# Editing a nanobody against an SDR family oxidoreductase

The starting design is a nanobody of 120 residues, modelled against an SDR family oxidoreductase from Flavobacteriaceae, possibly just one domain of it.

Target sequence: TKAMDEGYGIDMTILKEKRDIKIREVLIEATLEAINRSMAIEFATSQITCNCIQAGVTDTDSLKRIPMYEALKKMSLKRNPNHRLTQPEDVANVVYLLALKESQWITGNVIKVDGGESLQ

Starting nanobody: QVQLQESGGGLVQPGGSLRLSCAASGSTLGIIAVGWYRQDPGKGRELVALILSNGRTDYAGSVKGRFTISRDNAKNTVYLEMSSLKPEDTAVYYCNALRSGYGFEYEEFWGQGTQVTVSS

This is the structural model for those sequences.
């Protein structure tokens, strides 16, 4: 949602991370999805796509400092079909893919990037 | 910004039962896990039970079959039902919540604790 150039496609890939929204939990979640859909519709004629990424539990230094870390890692090893936590590069790769022209027909979606974590 | 309030502790005889409550107030957006910890004086906190936002649970081996963690989303409250209590279960029990924040930053919040004493 940051920049729009006439004649160029600009993919808006990470809406959730760019918004610092201080609204009640239910309203914030519904609002982000609604904004994503509305912007996808509004910018479609400008060749701009709008998608949200819902990342899985991500193995960062911040997570590693949490006492609950080992329990979360253990559960992910058992339940994630890929037997590991999400890494930051997993998400970054999807951001890159969504910026490519080949993904221009993907818009208005909430895309889970979690290796299948949410399926089990 | 998230405040956790434990209740339900007290004095109980061996073999007895108690139900602890952890009520959350403030902004609960992004809470992905809630755990119950317990602490003996002068020792670190031990994770006793864990419940994820998808409803999955895990327990310490010392309490499996005796303790049950559950959640009431309408009341923003997590419960720990303790049965067949033993003197070794005597401890201060703390509620802990893990929030997934923006930019893959994780935060945890602690309650003030509730005393459980199991003795004749």
């Amino acid at each position: 949602t940051k920049a729009m150039d006439e004649g160029y496609g600009i993919d808006m890939t990470i809406l959730k991370e760019k918004r610092d929204i201080k609204i009640r939990e239910v309203l914030i979640e519904a609002t982000l999805e609604a904004i994503n859909r509305s912007m996808a519709i509004e910018f479609a004629t400008s060749q701009i796509t709008c998608n949200c990424i819902q990342a899985g539990v991500t193995d960062t230094d911040s997570l590693k400092r949490i006492p609950m870390y080992e329990a979360l890692k253990k559960m992910s090893l058992k339940r994630n079909p890929n037997h590991r936590l999400t890494q930051p590069e997993d998400v970054a790769n999807v951001v890159y893919l969504l910026a490519l022209k080949e993904s221009q027909w993907i818009t208005g979606n909430v895309i889970k990037v979690d290796g299948g974590e949410s399926l089990q | 910004q998230v405040q956790l309030q434990e209740s339900g502790g007290g004095l109980v005889q061996p073999g007895g039962s108690l139900r602890l409550s952890c009520a959350a107030s403030g902004s609960t957006l992004g809470i992905i896990a809630v755990g119950w910890y317990r602490q003996d004086p002068g020792k670190g906190r031990e994770l006793v039970a864990l419940i994820l936002s998808n409803g999955r649970t895990d327990y310490a081996g010392s309490v499996k079959g005796r303790f049950t963690i559950s959640r009431d989303n309408a009341k923003n409250t997590v419960y720990l039902e303790m049965s067949s209590l033993k003197p070794e279960d005597t401890a201060v029990y703390y509620c802990n919540a893990l929030r997934s924040g923006y930019g893959f930053e994780y935060e945890e919040f602690w309650g003030q604790g509730t005393q459980v004493t199991v003795s004749s």

Numbering is sequential along each chain, with no antibody scheme. The nanobody's CDR3 loop lies along the target's T58 to M68 stretch, CDR2 meets the helix carrying K74, M75 and R79, and CDR1 touches the target's E25 and I28. Every structure and every change in binding here is computed, and none is measured. Edits always refer to the binder, and each candidate is built on the running best and compared with it.

1. The first candidate pairs G101R with F104G. G101 has no steady contact, while F104 packs against the target's A55, T58, T60 and V91 and makes a backbone hydrogen bond to T60. What is the expected effect on binding? It is expected to improve, and both edits enter the running best. G104 keeps the backbone bond, R101 finds no partner, and the pose shifts. Removing the ring may let the loop settle, though neither edit can be credited alone.

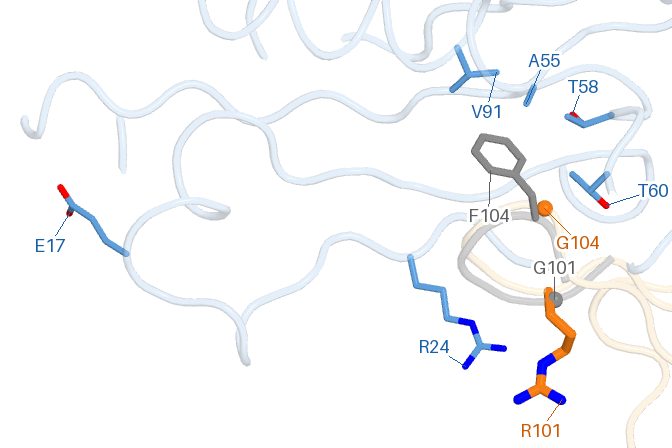
F104G and G101R near the target's A55, T58, T60 and V91, with old side chains gray, new ones orange and target residues blue. These views use one predicted model apiece and draw its polar contacts as dashes; some don't hold up in repeat predictions, and the text doesn't count them.

2. Next come G30R, Y102F and Y106I. G30 and Y102 have no steady contacts, but Y106 hydrogen-bonds to the target's T58 backbone and S62 and packs against its L63. Does this raise predicted binding? No, it lowers it sharply. No reliable pose emerges, so losing the Y106 hydroxyl is only a suspected cause.

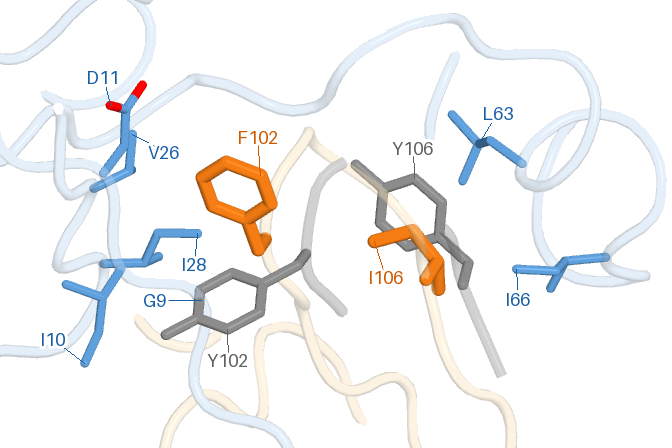
Y102F and Y106I, with the target's I10, V26, L63 and I66.

3. G104H and E108P change a glycine bonded to the target's T60 and a glutamate resting on its I66 and P67. What is the predicted change? None, so neither edit is kept. H104 retains the backbone bond, and P108 touches only P67. The shifted pose gains hydrogen bonds elsewhere but loses the one from E105 to the target's S62, so the changes may cancel.

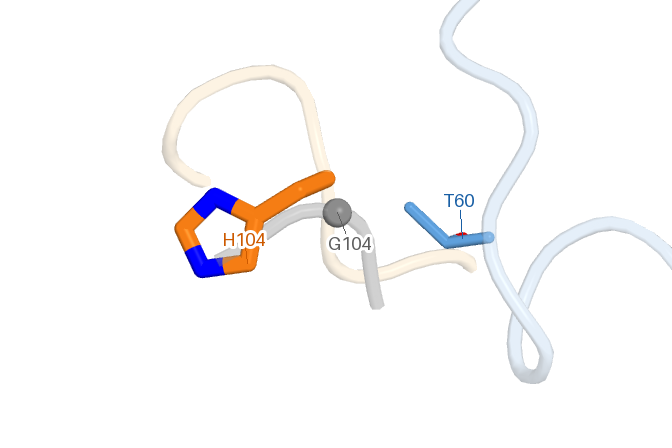
G104H beside the target's T60, with the old binder laid onto the new pose.

4. L29Y alters a leucine that by now has no steady contact, and L98I one that packs against the target's I66 and M68. Is the pair a predicted improvement or a liability? An improvement, and both are carried forward. Y29 reaches the target's E29 and L32, while I98 keeps the old partners. The larger ring plausibly gives CDR1 a foothold, although the pose moves and sheds some packing elsewhere.

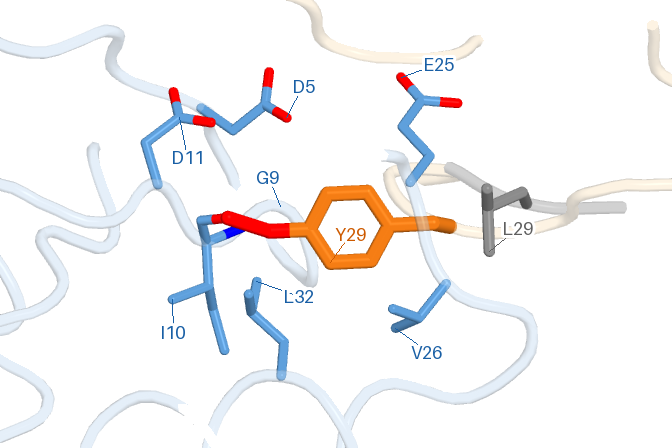
L29Y, with the target's I10, E25, V26 and L32.

5. S100A and E108L replace a serine grazing the target's D5 and a glutamate on its P67. Do they push predicted affinity up or down? Down. A100 brushes the target's G7 and L108 adds packing on I66, but the binder's D58 loses its salt bridge to the target's K74. That distant loss may outweigh the extra hydrophobic contact.

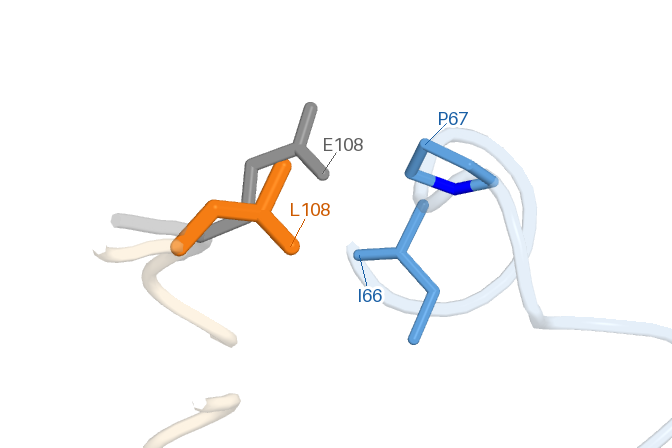
E108L beside the target's I66 and P67.

6. Y102F and Y106I return, without G30R. Y102 now rests on the target's A3, and Y106 still engages T58, S62 and L63. Does the modelled binder hold on any differently? Yes, it loosens. F102 has no steady contact. I106 packs against the target's S62, L63 and I66 but cannot make the side-chain bond to T58, suggesting that packing alone is a poor substitute.

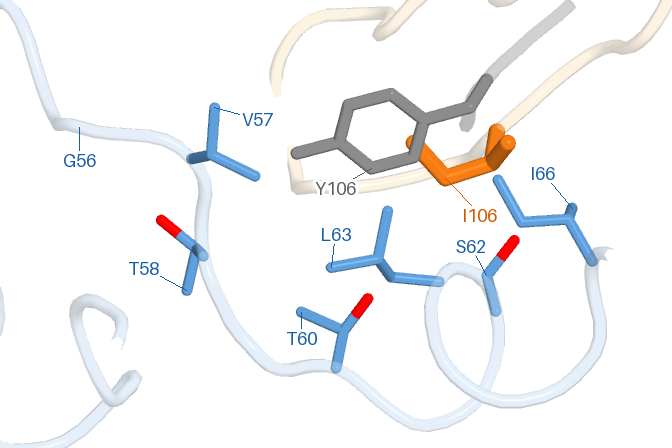
Y106I among the target's T58, S62, L63 and I66.

7. L50M alters a leucine lying on the target's M68 and M75, and Y106N the tyrosine bonded to its T58. What should we expect of binding? A large predicted drop, with no trustworthy pose to inspect. Asparagine is polar but may lack tyrosine's reach, and flexible methionine may fit less snugly than leucine.

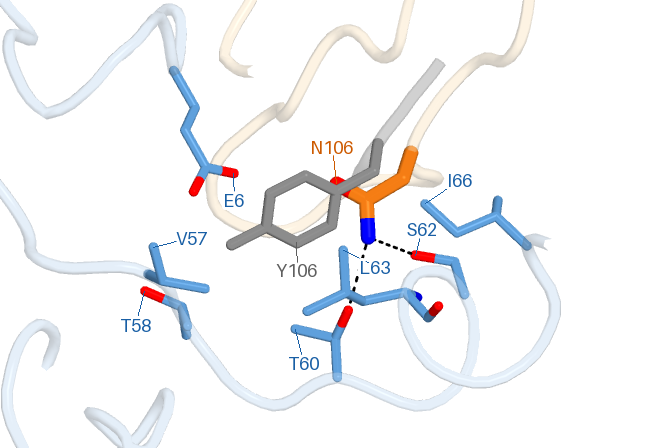
Y106N, with the target's T58, S62, L63 and I66.

8. I32L and Y102P change residues that pack against the target's G7 and A3, respectively. Does predicted binding rise? It does, and both join the running best. In the shifted pose, the binder's L32 meets the target's L72, while P102 only skims Y8. The leucine pairing may help, as may proline's stiffening of CDR3.

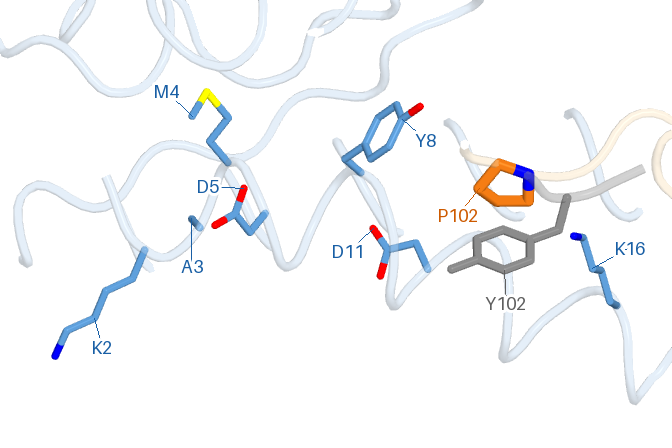
Y102P, with the target's A3, D5, Y8 and D11.

9. S100A comes with G103R. S100 currently has no steady contact, and G103 grazes the target's T60. What verdict describes the predicted outcome? Unchanged, and the running best stands. The pose moves, but neither new side chain finds a lasting partner, which may be why so little happens.

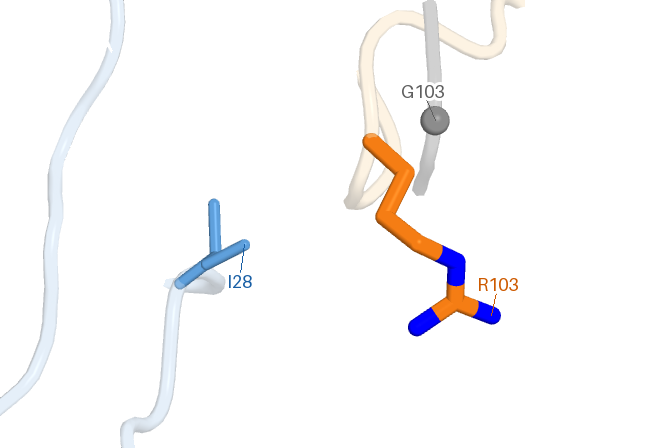
G103R, with the target's I28.

10. This candidate combines Y29L, I31V and R101Y. Of the old residues, only Y29 has steady contacts, with the target's I28, E29 and L32. Are these edits predicted to help or hinder? They hinder. L29 keeps only I28, and the other edited positions still find no partner. The lost aromatic packing is the likeliest explanation.

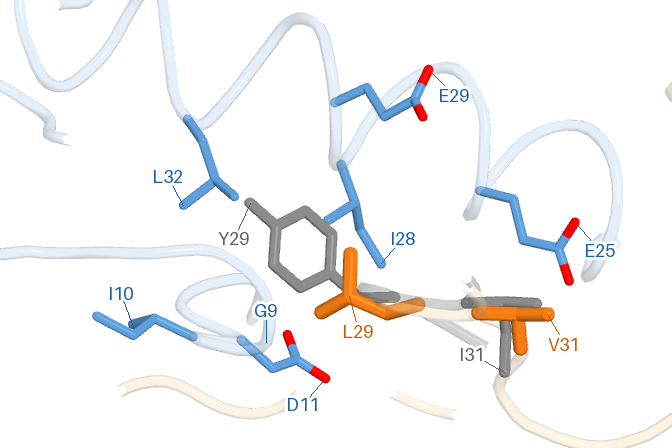
Y29L and I31V, with the target's I28, E29 and L32.

11. Now take I31A, G104L and E105T. I31 has no steady contact, G104 bonds to the target's T60, and E105 to its S62. Which way does predicted affinity move? Down. L104 adds packing on the target's T58, P88 and V91, while T105 touches S62 without the hydrogen bond. Filling the space at 104 apparently fails to offset the other changes.

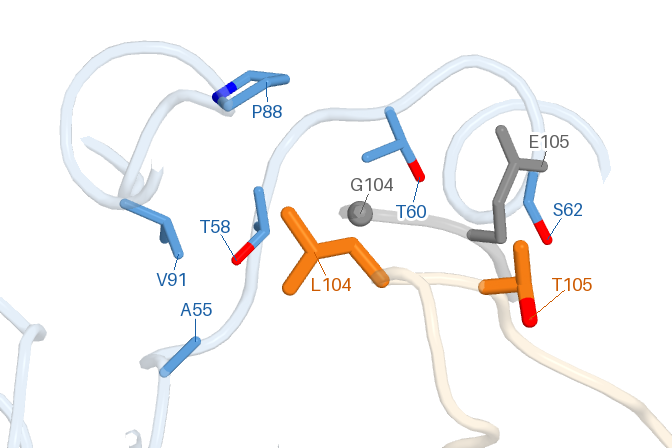
G104L and E105T, with the target's T58, T60, S62, P88 and V91.

12. G35S and E108N replace a glycine just brushing the target's M68 and the glutamate on its P67. Is the predicted grip any different? Yes, it is weaker. S35 packs against M68 and N108 stays on P67, but the binder's R56 loses its hydrogen bond to the target's Q120 backbone. A side chain at 35 may nudge the neighbouring CDR2 contacts.

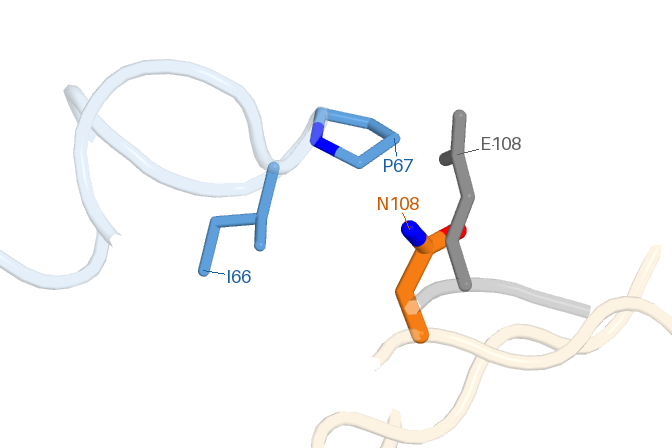
E108N beside the target's I66 and P67.

13. L32F enlarges the binder's leucine on the target's L72, and G104D adds an acid at the position bonded to T60. What effect on binding is expected? A steep decline. F32 still meets L72, and D104 keeps the backbone bond and touches T58, but its charge sits close to the target's E6. Repulsion is a plausible cause, though the bulkier F32 may contribute.

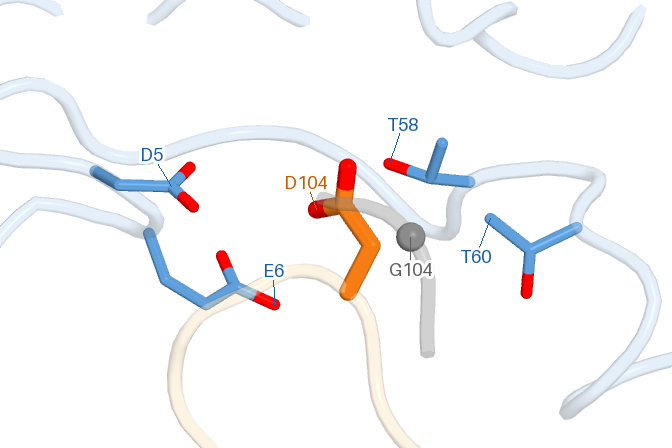
G104D, with the target's D5, E6, T58 and T60.

14. G35V revisits the glycine beside the target's M68, while D58E lengthens the aspartate that pairs with its K74 and touches M75. Is binding predicted to go up? No, it falls a long way. V35 packs against M68, and E58 switches its salt bridge to the target's K78 as the pose shifts. The longer acid, the bulk at 35, or both may pull the binder out of register.

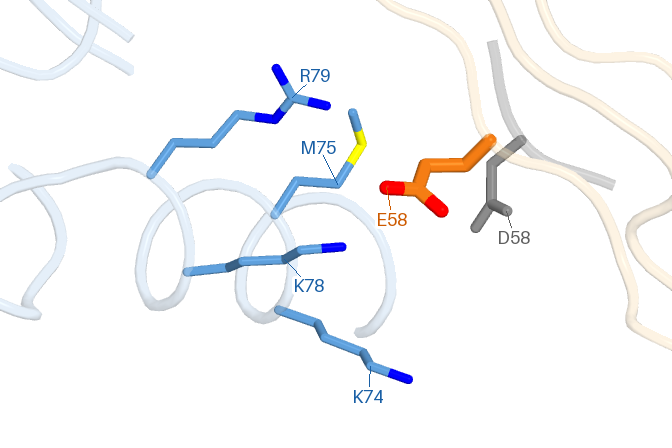
D58E beside the target's K74, M75, K78 and R79.

15. S100A and G103R appear again, now with E108D. S100 has no steady contact, G103 skims the target's T60, and E108 rests on its P67. What is the prediction? Improvement, and all three are kept. A100 brushes the target's G7 to G9, R103 sits near the like-charged R24, D108 stays on P67, and the binder's I98 gains the target's L72. Candidate 9 differs only in lacking E108D, so the shorter acid makes the difference in this setting, though its own contact does not explain why.

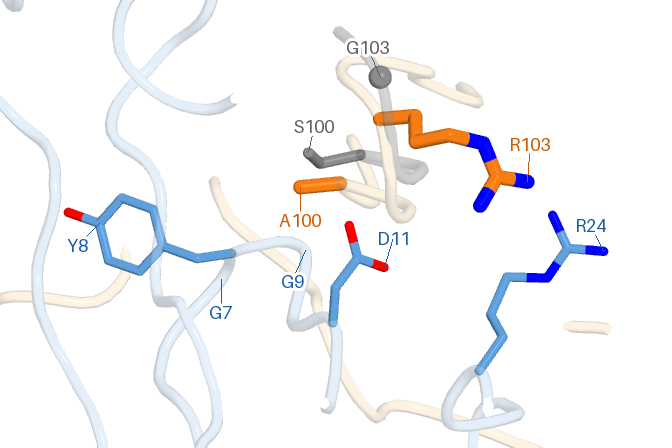
G103R and S100A, with the target's G7, Y8, G9 and R24.

16. L52M changes a leucine on the target's M75 and R79, and N96P an asparagine grazing its M68. Is this a predicted asset or a liability? A liability. M52 trades R79 for L72 and P96 packs against M68, while the binder's L50 leaves M75 and D108 leaves P67. The new contacts seem to come at the expense of a better arrangement.

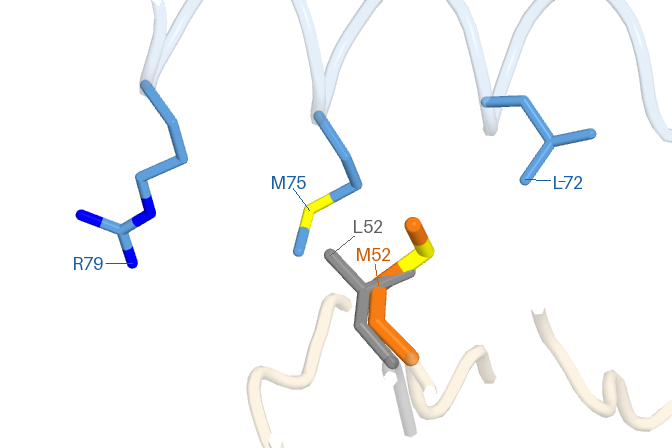
L52M beside the target's L72, M75 and R79.

17. N96A and Y106S shrink the asparagine near the target's M68 and the tyrosine engaging its T58, S62, L63 and I66. Does predicted affinity go up or down? Far down. A96 still only grazes M68. S106 loses T58 and I66, and the binder's G104 loses its bond to T60. Serine has a hydroxyl, but probably needs the ring to carry it far enough.

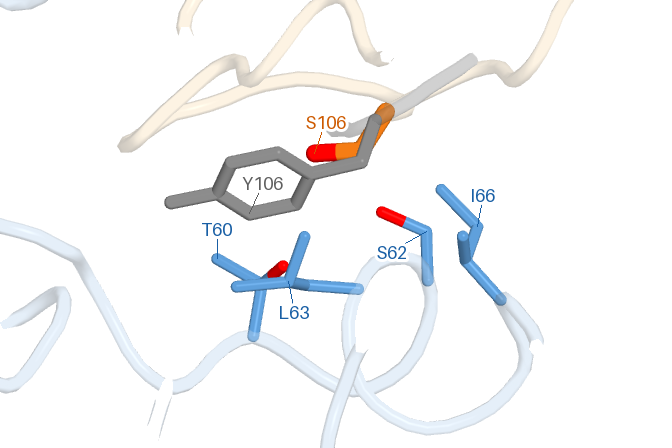
Y106S, with the target's T60, S62, L63 and I66 and the old binder laid onto the new pose.

18. L50D and P102F replace the leucine on the target's M68 and M75 and a proline skimming its D11. Does the computed hold change? Yes, it weakens greatly. Both new residues make only glancing contact, and the binder's L52 and R56 lose their respective contacts with the target's R79 and Q120. A charge probably suits this methionine patch poorly, though losing proline may also matter.

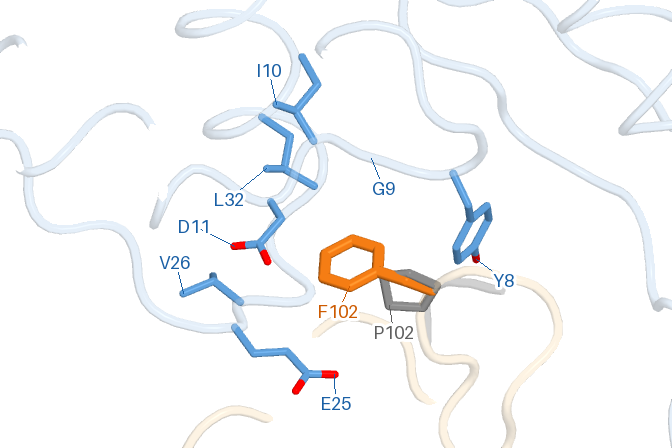
P102F, with the target's Y8, G9, D11 and V26.

19. Y29R comes with N96Q. The tyrosine lies against the target's L27, E29 and L32, and N96 brushes its M68. What is the expected effect? Weaker predicted binding. R29 forms a salt bridge with the target's E29 but gives up both leucines, and Q96 makes only light contacts. Broad ring packing seems to serve this site better than a charge pair.

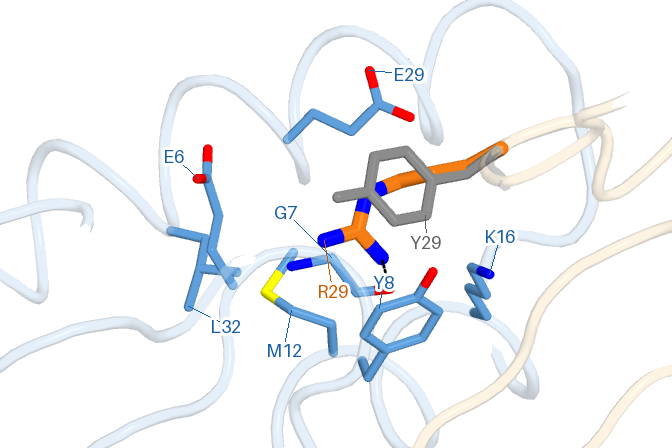
Y29R, with the target's Y8, E29 and L32 and the old binder laid onto the new pose.

The overall best is candidate 15, carrying L29Y, I32L, L98I, S100A, G101R, Y102P, G103R, F104G and E108D. It is predicted to bind far better than the start, with a confidently modelled interface.

Final nanobody: QVQLQESGGGLVQPGGSLRLSCAASGSTYGILAVGWYRQDPGKGRELVALILSNGRTDYAGSVKGRFTISRDNAKNTVYLEMSSLKPEDTAVYYCNAIRARPRGEYEDFWGQGTQVTVSS

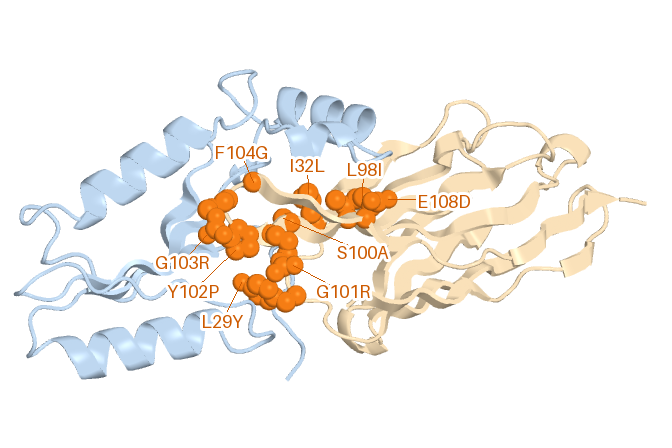
The whole final complex, with the target pale blue, the binder pale orange and side chains that differ from the start as orange spheres.

So what does this target want? Most edits travel in groups, so single-position lessons are inferences. The predictions favor a CDR3 that hydrogen-bonds along the target's T58 to S62, using the backbone at 104, glutamate at 105 and especially tyrosine at 106, which combines a ring with a far-reaching hydroxyl. Every candidate replacing that tyrosine fares worse. Glycine is enough at 104, and histidine appears tolerated.

They also favor aliphatic side chains on the target's hydrophobic I66, M68, L72 and M75, supplied by the binder's L32, L50, L52 and I98. Around that patch, the binder's Y29 covers the target's L27, E29 and L32, R56 bonds to the Q120 backbone, a short acid at 58 pairs with K74, and D108 and W110 rest on P67.

The predictions argue against charge at binder position 50, an acid at 104 near the target's E6, a longer acid at 58, and side chains at 35. An added contact often comes with the loss of an established one, so judge each edit by the whole interface.